# Redesigning a minibinder along a phosphoesterase strand

The binder covers an exposed strand near the C-terminus of a Cytophagales phosphoesterase, along with a neighboring helix and a partly hydrophobic patch. In the 75-residue starting design, the binder's fourth strand pairs with that target strand while its helix lies across the patch. Every structure here is a model, and every binding outcome is a prediction drawn from it, not a measurement.

Target sequence: MKVGIISDTHNYLSKKTIKYLSECDEIWHAGDIGTIDILNRLEKISYTRAVYGNIDGDLLRREIKEYVVFKIKKIKVLMIHIAGRIESYNSKTRDLIKENKPDLLVCGHSHILKVSRDNKFNLLHINPGAAGNVGFHREKTIIRFDINNEKIQNMQVVKLDK

Starting binder: MENFNVRIIEVHRDPDGRLIIRFLLDGGEELTVEIREDDDGVPVFTLNGEFSPKDPGFSIFAEAVKEFFELEERR

Computed backbone of the complex, before any changes:
């Protein structure tokens, strides 16, 4: 099962981004989507899970949640746009981690690509970076990988154009 | 474990232009990172293989990708 992880599109979704997401069975959008049109375009590609971010308006906030917890095969995922710093996190995220004990924490907000082991909470921390044009990031990125039971196969970072 | 030493033990470019980098971790594990460009010049970085979410290799992969981004910025 192939997953594509994208965040911080800020109402921009390039043809190249769509190309790389089109191979995925699921798309996870970690927030700051922009408009409902972006979400609808992603849903036309594949099954999309999304959370809203700090810039998302009322229409998106009615359609999707602030966080989601779900299980793919034997991997439990918590996705929330604003998580705080790895290991310390904000209080809401810490409570959700303790309650749900996820294997993956997927977030956005910082526009900074980060994939790192969190030894304190025993999870993999994932920020796919920003895929949009808004912000101070110099690289646009998405993450893709396959899930096989409790394992992650062939994790990829795709460096999109500016 | 966030503090571990890594050493590059192999770098080669195959006939298709893919760059293959192999890393050795302190525990004896090896990681292989593949760098490929598509027809439009889009770099795709792949951590070859299968890993638990708890394996330290993902941190090393992400750092290798960031180092590559910084090298590209230097012309």
């Amino acid at each position: 099962m192939k997953v594509g992880i994208i965040s911080d599109t800020h109402n921009y979704l390039s043809k190249k981004t769509i190309k790389y997401l089109s191979e995925c069975d699921e798309i996870w959008h970690a927030g700051d989507i922009g408009t409902i049109d972006i979400l609808n375009r992603l849903e036309k590609i594949s099954y999309t899970r999304a959370v809203y971010g700090n810039i998302d308006g009322d229409l998106l906030r009615r359609e999707i949640k602030e966080y989601v917890v779900f299980k793919i095969k034997k991997i439990k995922v918590l996705m929330i746009h604003i998580a705080g710093r790895i290991e310390s996190y904000n209080s809401k995220t810490r409570d959700l981690i303790k309650e749900n004990k996820p294997d993956l924490l997927v977030c956005g907000h910082s526009h900074i690509l980060k994939v790192s082991r969190d030894n304190k909470f025993n999870l993999l921390h994932i920020n796919p970076g920003a895929a949009g044009n808004v912000g101070f990031h110099r690289e646009k990125t998405i993450i893709r990988f396959d899930i096989n039971n409790e394992k992650i196969q062939n994790m990829q970072v795709v460096k999109l154009d500016k | 474990m966030e503090n571990f030493n890594v050493r590059i033990i192999e770098v080669h470019r195959d006939p298709d232009g893919r760059l293959i980098i192999r890393f050795l971790l302190d525990g004896g594990e090896e990681l292989t990172v593949e760098i490929r460009e598509d027809d439009d010049g889009v770099p795709v970085f792949t951590l070859n293989g299968e890993f638990s979410p708890k394996d330290p290799g993902f941190s090393i992969f992400a750092e290798a990708v960031k180092e590559f981004f910084e090298l590209e910025e230097r012309r």

Each round mutates the incumbent, the best binder so far, and is compared with it.

## Round 1

Is predicted binding lost with E50D/K54E? No, it's preserved, and the incumbent stays. In the binder's loop, the shorter D50 still hydrogen-bonds to target Q153 but no longer reaches N148 or K151. E54 stays against target R117 and leaves N122. These loop contacts appear dispensable.

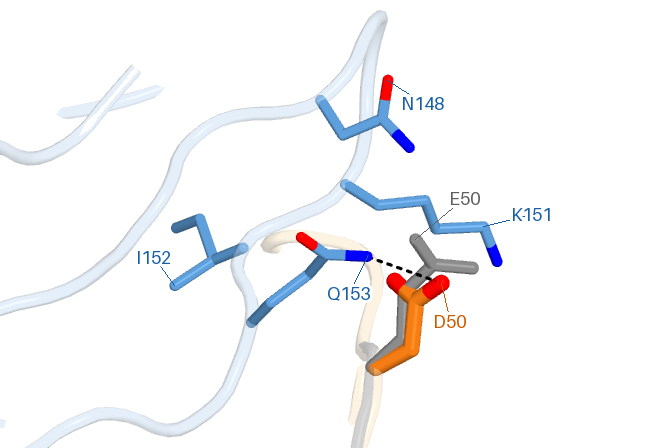
E50D near target N148, K151 and Q153, with old side chains gray, new ones orange and target residues blue in all close-ups. Dashes in these pictures mark polar contacts in a single prediction; a bond that most other predictions lack is treated as absent in the text.

## Round 2

If only predicted gains are worth making, does E50Q/F61N qualify? It doesn't; computed binding drops sharply, with no reliable placement of the binder. The incumbent's helix residue F61 touches target M155, Q156 and V157. Small, polar asparagine plausibly suits that surface poorly, though E50Q may contribute.

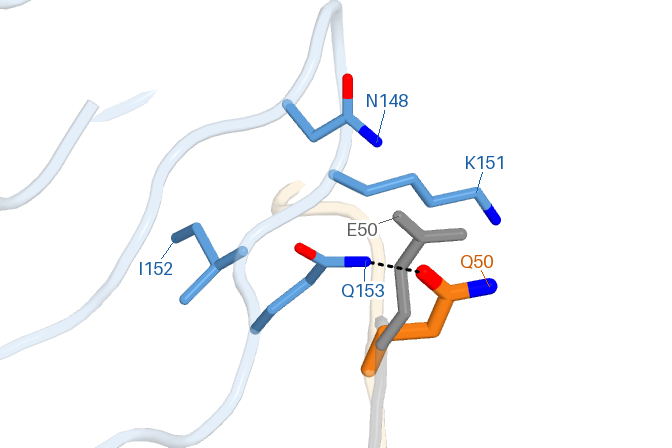
E50Q near target N148, K151 and Q153.

## Round 3

Might E50Y/F58K/A62E be expected to bind more poorly? Yes, much poorer binding is expected, and the modeled arrangement is uncertain. Binder F58 ordinarily nestles among target V115, L124, I152 and M155, with A62 against V115. Burying charges there is probably costly, but the mutations aren't tested separately.

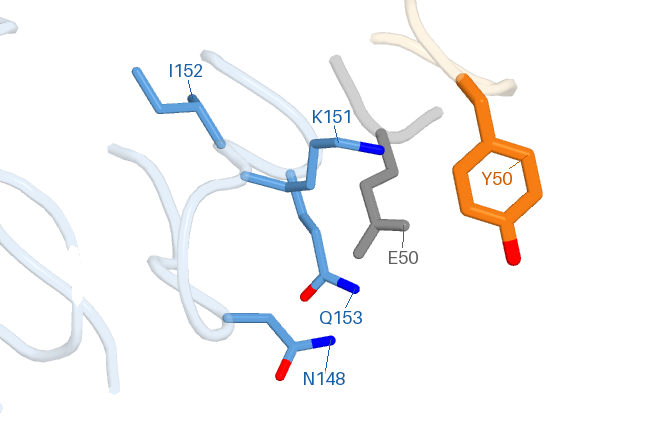
E50Y near target N148, K151 and Q153, with the variant overlaid on the earlier design's pose.

## Round 4

Does D55W/K66F cost any predicted binding? No, it holds level, and neither mutation is kept. Binder D55 only grazes target R117, and W55 finds no lasting partner. On the helix, F66 trades lysine's hydrogen bond to the target L113 backbone for nonpolar contact with that residue, perhaps an even exchange.

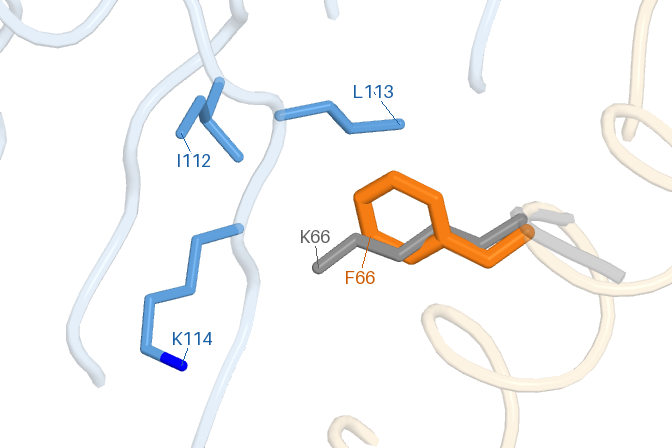
K66F near target I112, L113 and K114.

## Round 5

Does A62L/E73R qualify as a predicted improvement? It qualifies; computed binding goes up, making this the incumbent. Binder A62 reaches only target V115, whereas leucine also covers L113 and K114. Near the helix's end, E73 pairs with target R138 but sits near like-charged E139; R73 reverses this, forming a salt bridge with E139 while lying beside R138. Leucine's added coverage is an appealing explanation, but neither mutation is isolated.

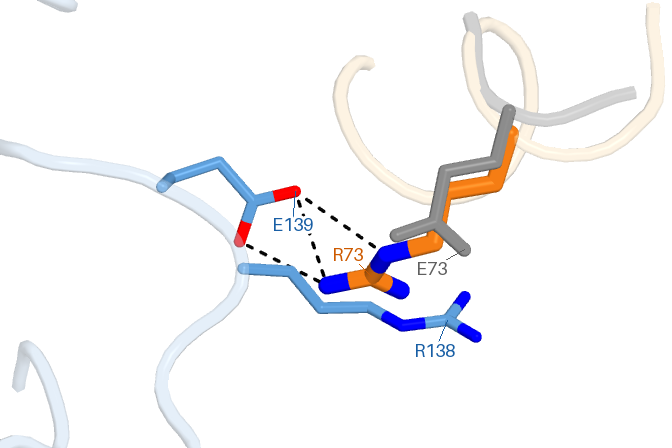
E73R near target R138 and E139.

## Round 6

Should we expect V44T/E72D to bind more poorly? No; binding should be similar, so the incumbent stands. Threonine, shaped like valine, keeps the binder strand's contacts with target Y20, Q156 and V158. D72 forms salt bridges with target K159 and K162 where E72 has no steady partner, yet no net gain follows.

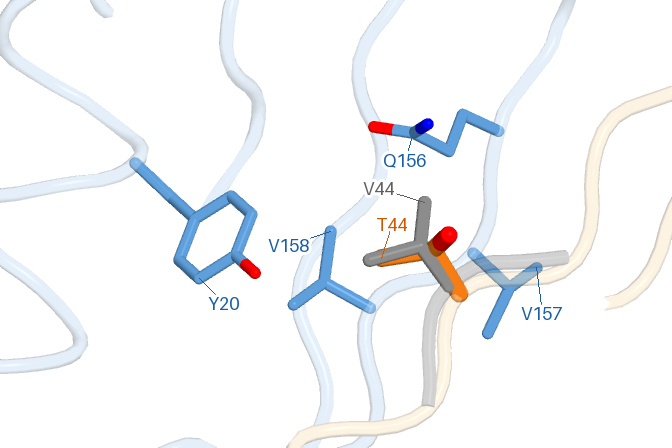
V44T near target Y20, Q156 and V158.

## Round 7

Is modeled binding lost with F45H/L62F? No, it's preserved, without displacing the incumbent. Binder H45 retains the backbone hydrogen bond to target V157 but loses phenylalanine's side-chain contact. F62 covers target L113, K114 and V115 just as leucine does, so its extra bulk seems to add little.

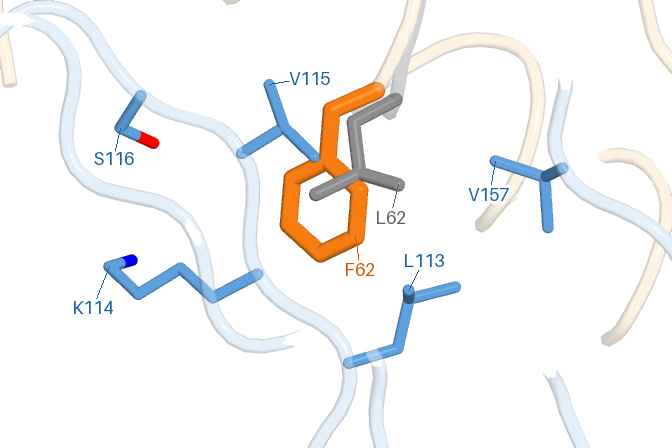
L62F near target L113, K114 and V115.

## Round 8

On a budget limited to predicted gains, does F51L/P53K/F69W qualify? It doesn't; computed binding plunges, and no dependable complex emerges. In the incumbent, F51 bonds through its backbone to target I152, P53 touches target D103 and L104, and F69 rests among target L113, E139, T141 and K159. Losing proline's rigidity or enlarging the ring at 69 could be responsible.

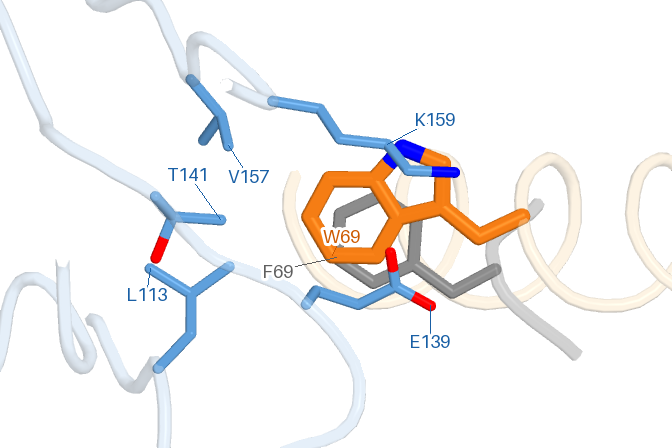
F69W near target L113, E139, T141 and K159.

## Round 9

Might F58N/F61L/F69Y be expected to bind more poorly? Yes, far poorer binding is expected, with the binder's position unresolved. Every phenylalanine on the helix's target-facing side changes at once. Polar N58 among target V115, L124, I152 and M155 is a likely liability, though the other mutations may share the blame.

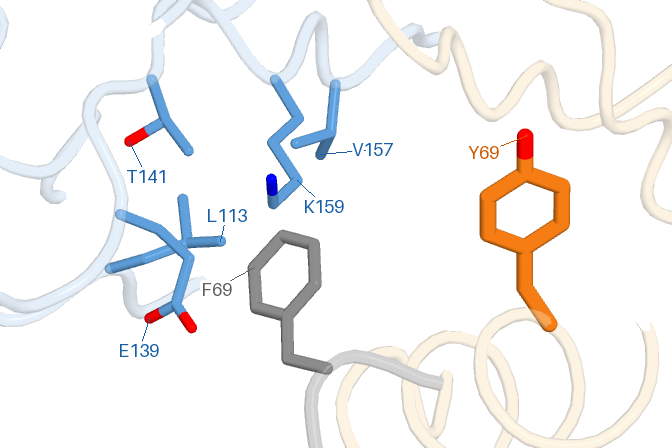
F69Y near target L113, E139, T141 and K159, with the variant overlaid on the earlier design's pose.

## Round 10

Is predicted binding lost with G49Y/P53I/V65E? Yes, it declines steeply, leaving no trustworthy model of the interface. The incumbent's G49 hydrogen-bonds to target N154, P53 lies against target L104, and V65 meets target V157. A bulkier loop or a charge beside that valine could each be disruptive.

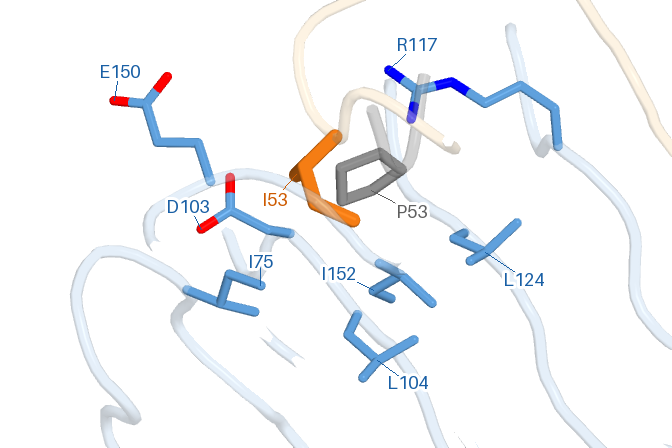
P53I near target D103, L104 and R117.

## Round 11

Does P43V/G49A/F51M earn a place as a predicted gain? It doesn't; computed binding is flat. The new residues keep their backbone hydrogen bonds to target K159, N154 and I152, respectively, although proline's side-chain contact with K159 disappears. Backbone pairing may explain why these substitutions are tolerated.

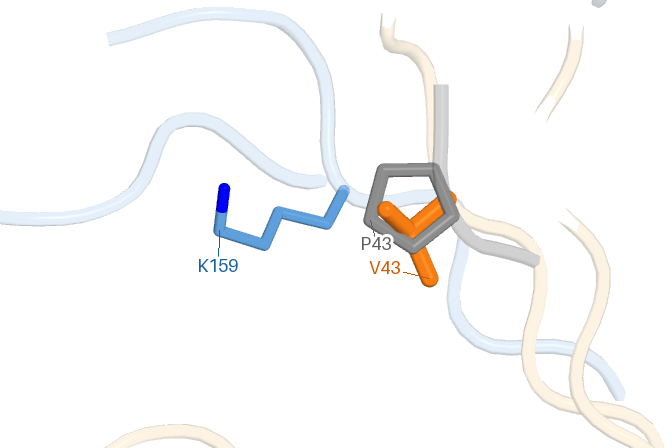
P43V near target K159.

## Round 12

Would E50R/F69Y be expected to bind more poorly? Yes, poorer binding is expected. R50 still touches target K151 and Q153 but loses the hydrogen bonds to N148 and Q153. Y69 holds none of phenylalanine's contacts, and binder F45 and V65 both leave target V157. The added hydroxyl may unsettle the helix, though arginine beside target K151 could also hurt.

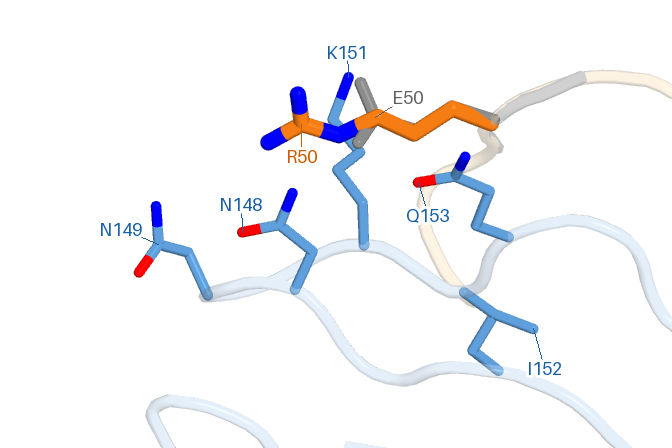
E50R near target N148, K151 and Q153.

## Round 13

Does predicted binding suffer with E50L/F51Y/S52E? No, it's preserved, and the incumbent remains. L50 gives up the same hydrogen bonds as R50, suggesting that their loss alone doesn't explain the previous decline. Y51 keeps the backbone bond to target I152, and E52, like serine, touches target K151.

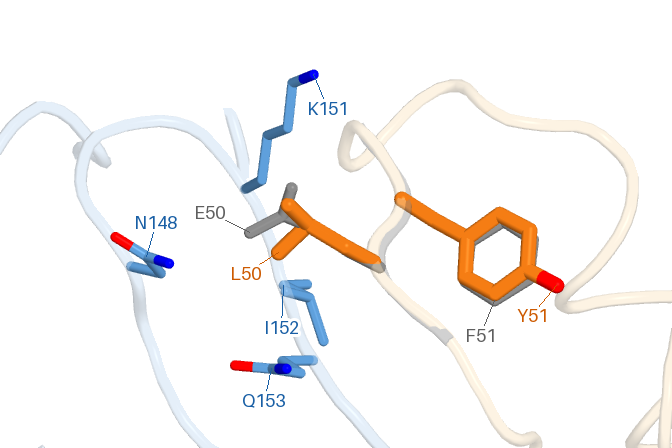
E50L and F51Y near target K151, I152 and Q153.

## Round 14

If we can afford only predicted improvements, does D38E/L47Y/F61L qualify? It doesn't; computed binding falls a long way. On the binder's third strand, E38 merely touches target Y20, losing aspartate's hydrogen bond to it and salt bridge to K19. Y47 keeps the backbone bond to target M155, but L61 loses phenylalanine's hold on M155 and V157. Either loss could matter.

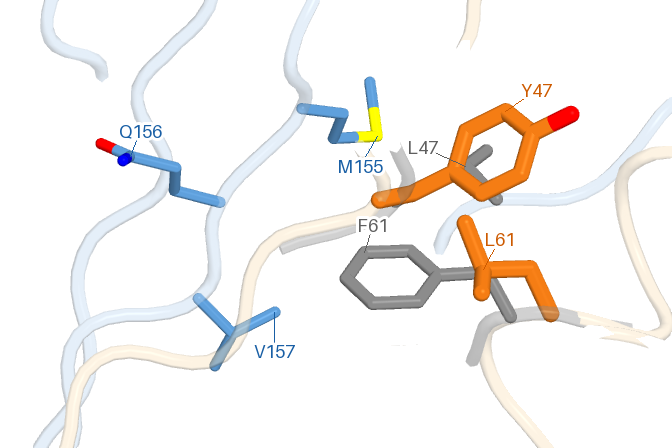
F61L and L47Y near target M155, Q156 and V157.

## Round 15

Might E29Q/P43K/F45Y be expected to bind more poorly? No; it should bind better, and it becomes the incumbent. Binder position 29 has no steady target contact before or after. K43 keeps the backbone bond to target K159 but loses proline's side-chain contact, while Y45 meets target V157 as phenylalanine does. Binder D40 gains a backbone hydrogen bond to target K16, but that also appears in round 11 without benefit. The contacts don't explain this gain.

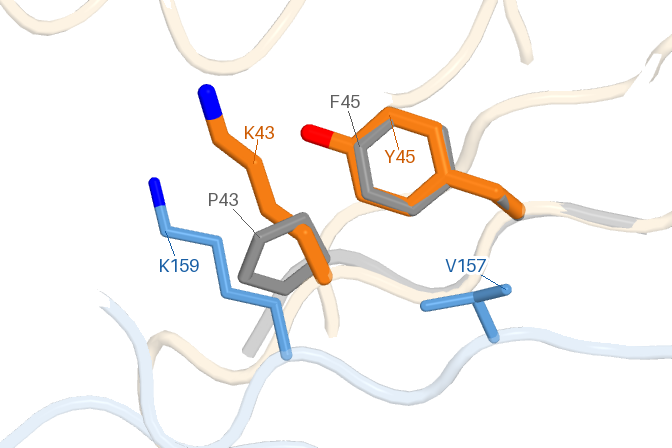
F45Y and P43K near target V157 and K159.

## Round 16

Is predicted binding lost with N48L/K54R? No, it's preserved, and neither mutation is adopted. Binder position 48 only brushes target N154 either way. Where lysine rests against target R117 and N122, R54 adds hydrogen bonds to both and a salt bridge to D103. Competition from water may limit their value.

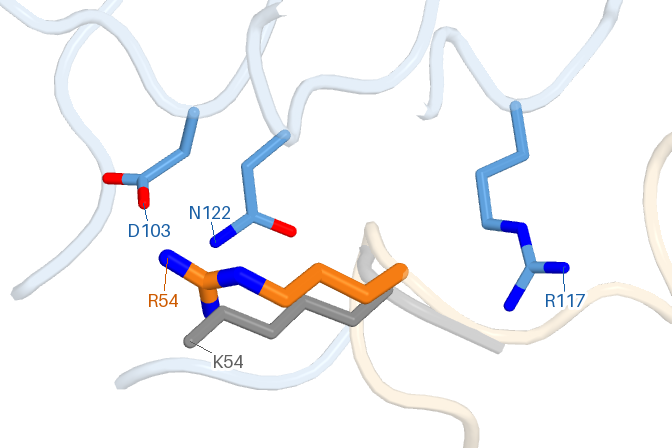
K54R near target D103, R117 and N122.

## What the target asks of a binder

The best design comes from round 15 and carries E29Q/P43K/F45Y/A62L/E73R. It is predicted to bind better than the start, with a confidently modeled interface.

Final binder: MENFNVRIIEVHRDPDGRLIIRFLLDGGQELTVEIREDDDGVKVYTLNGEFSPKDPGFSIFLEAVKEFFELERRR

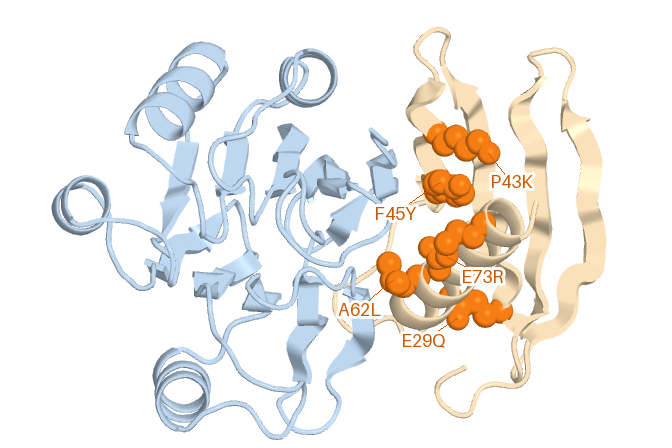
The final complex, with the target pale blue, the binder pale orange and side chains that differ from the start as orange spheres.

The predictions favor preserving backbone pairing from binder positions 43, 45, 47, 49 and 51 to the target stretch from I152 to K159. Several side chains are tolerated at 43, 45 and 51, and alanine is accepted at 49.

On the binder helix, they favor F58 in the target's hydrophobic patch, F61 and V65 against target V157, and F69 beside target L113 and T141. Leucine or phenylalanine suits 62, and leucine brings a predicted gain together with R73, which faces target E139.

Avoid polar or charged residues at 58, 61 and 65, and be wary of replacing D38, P53, F61 or F69. Every variant with such a change has poorer predicted binding, although each carries other mutations too. Extra salt bridges from binder positions 54 and 72 bring no computed advantage in the combinations tried.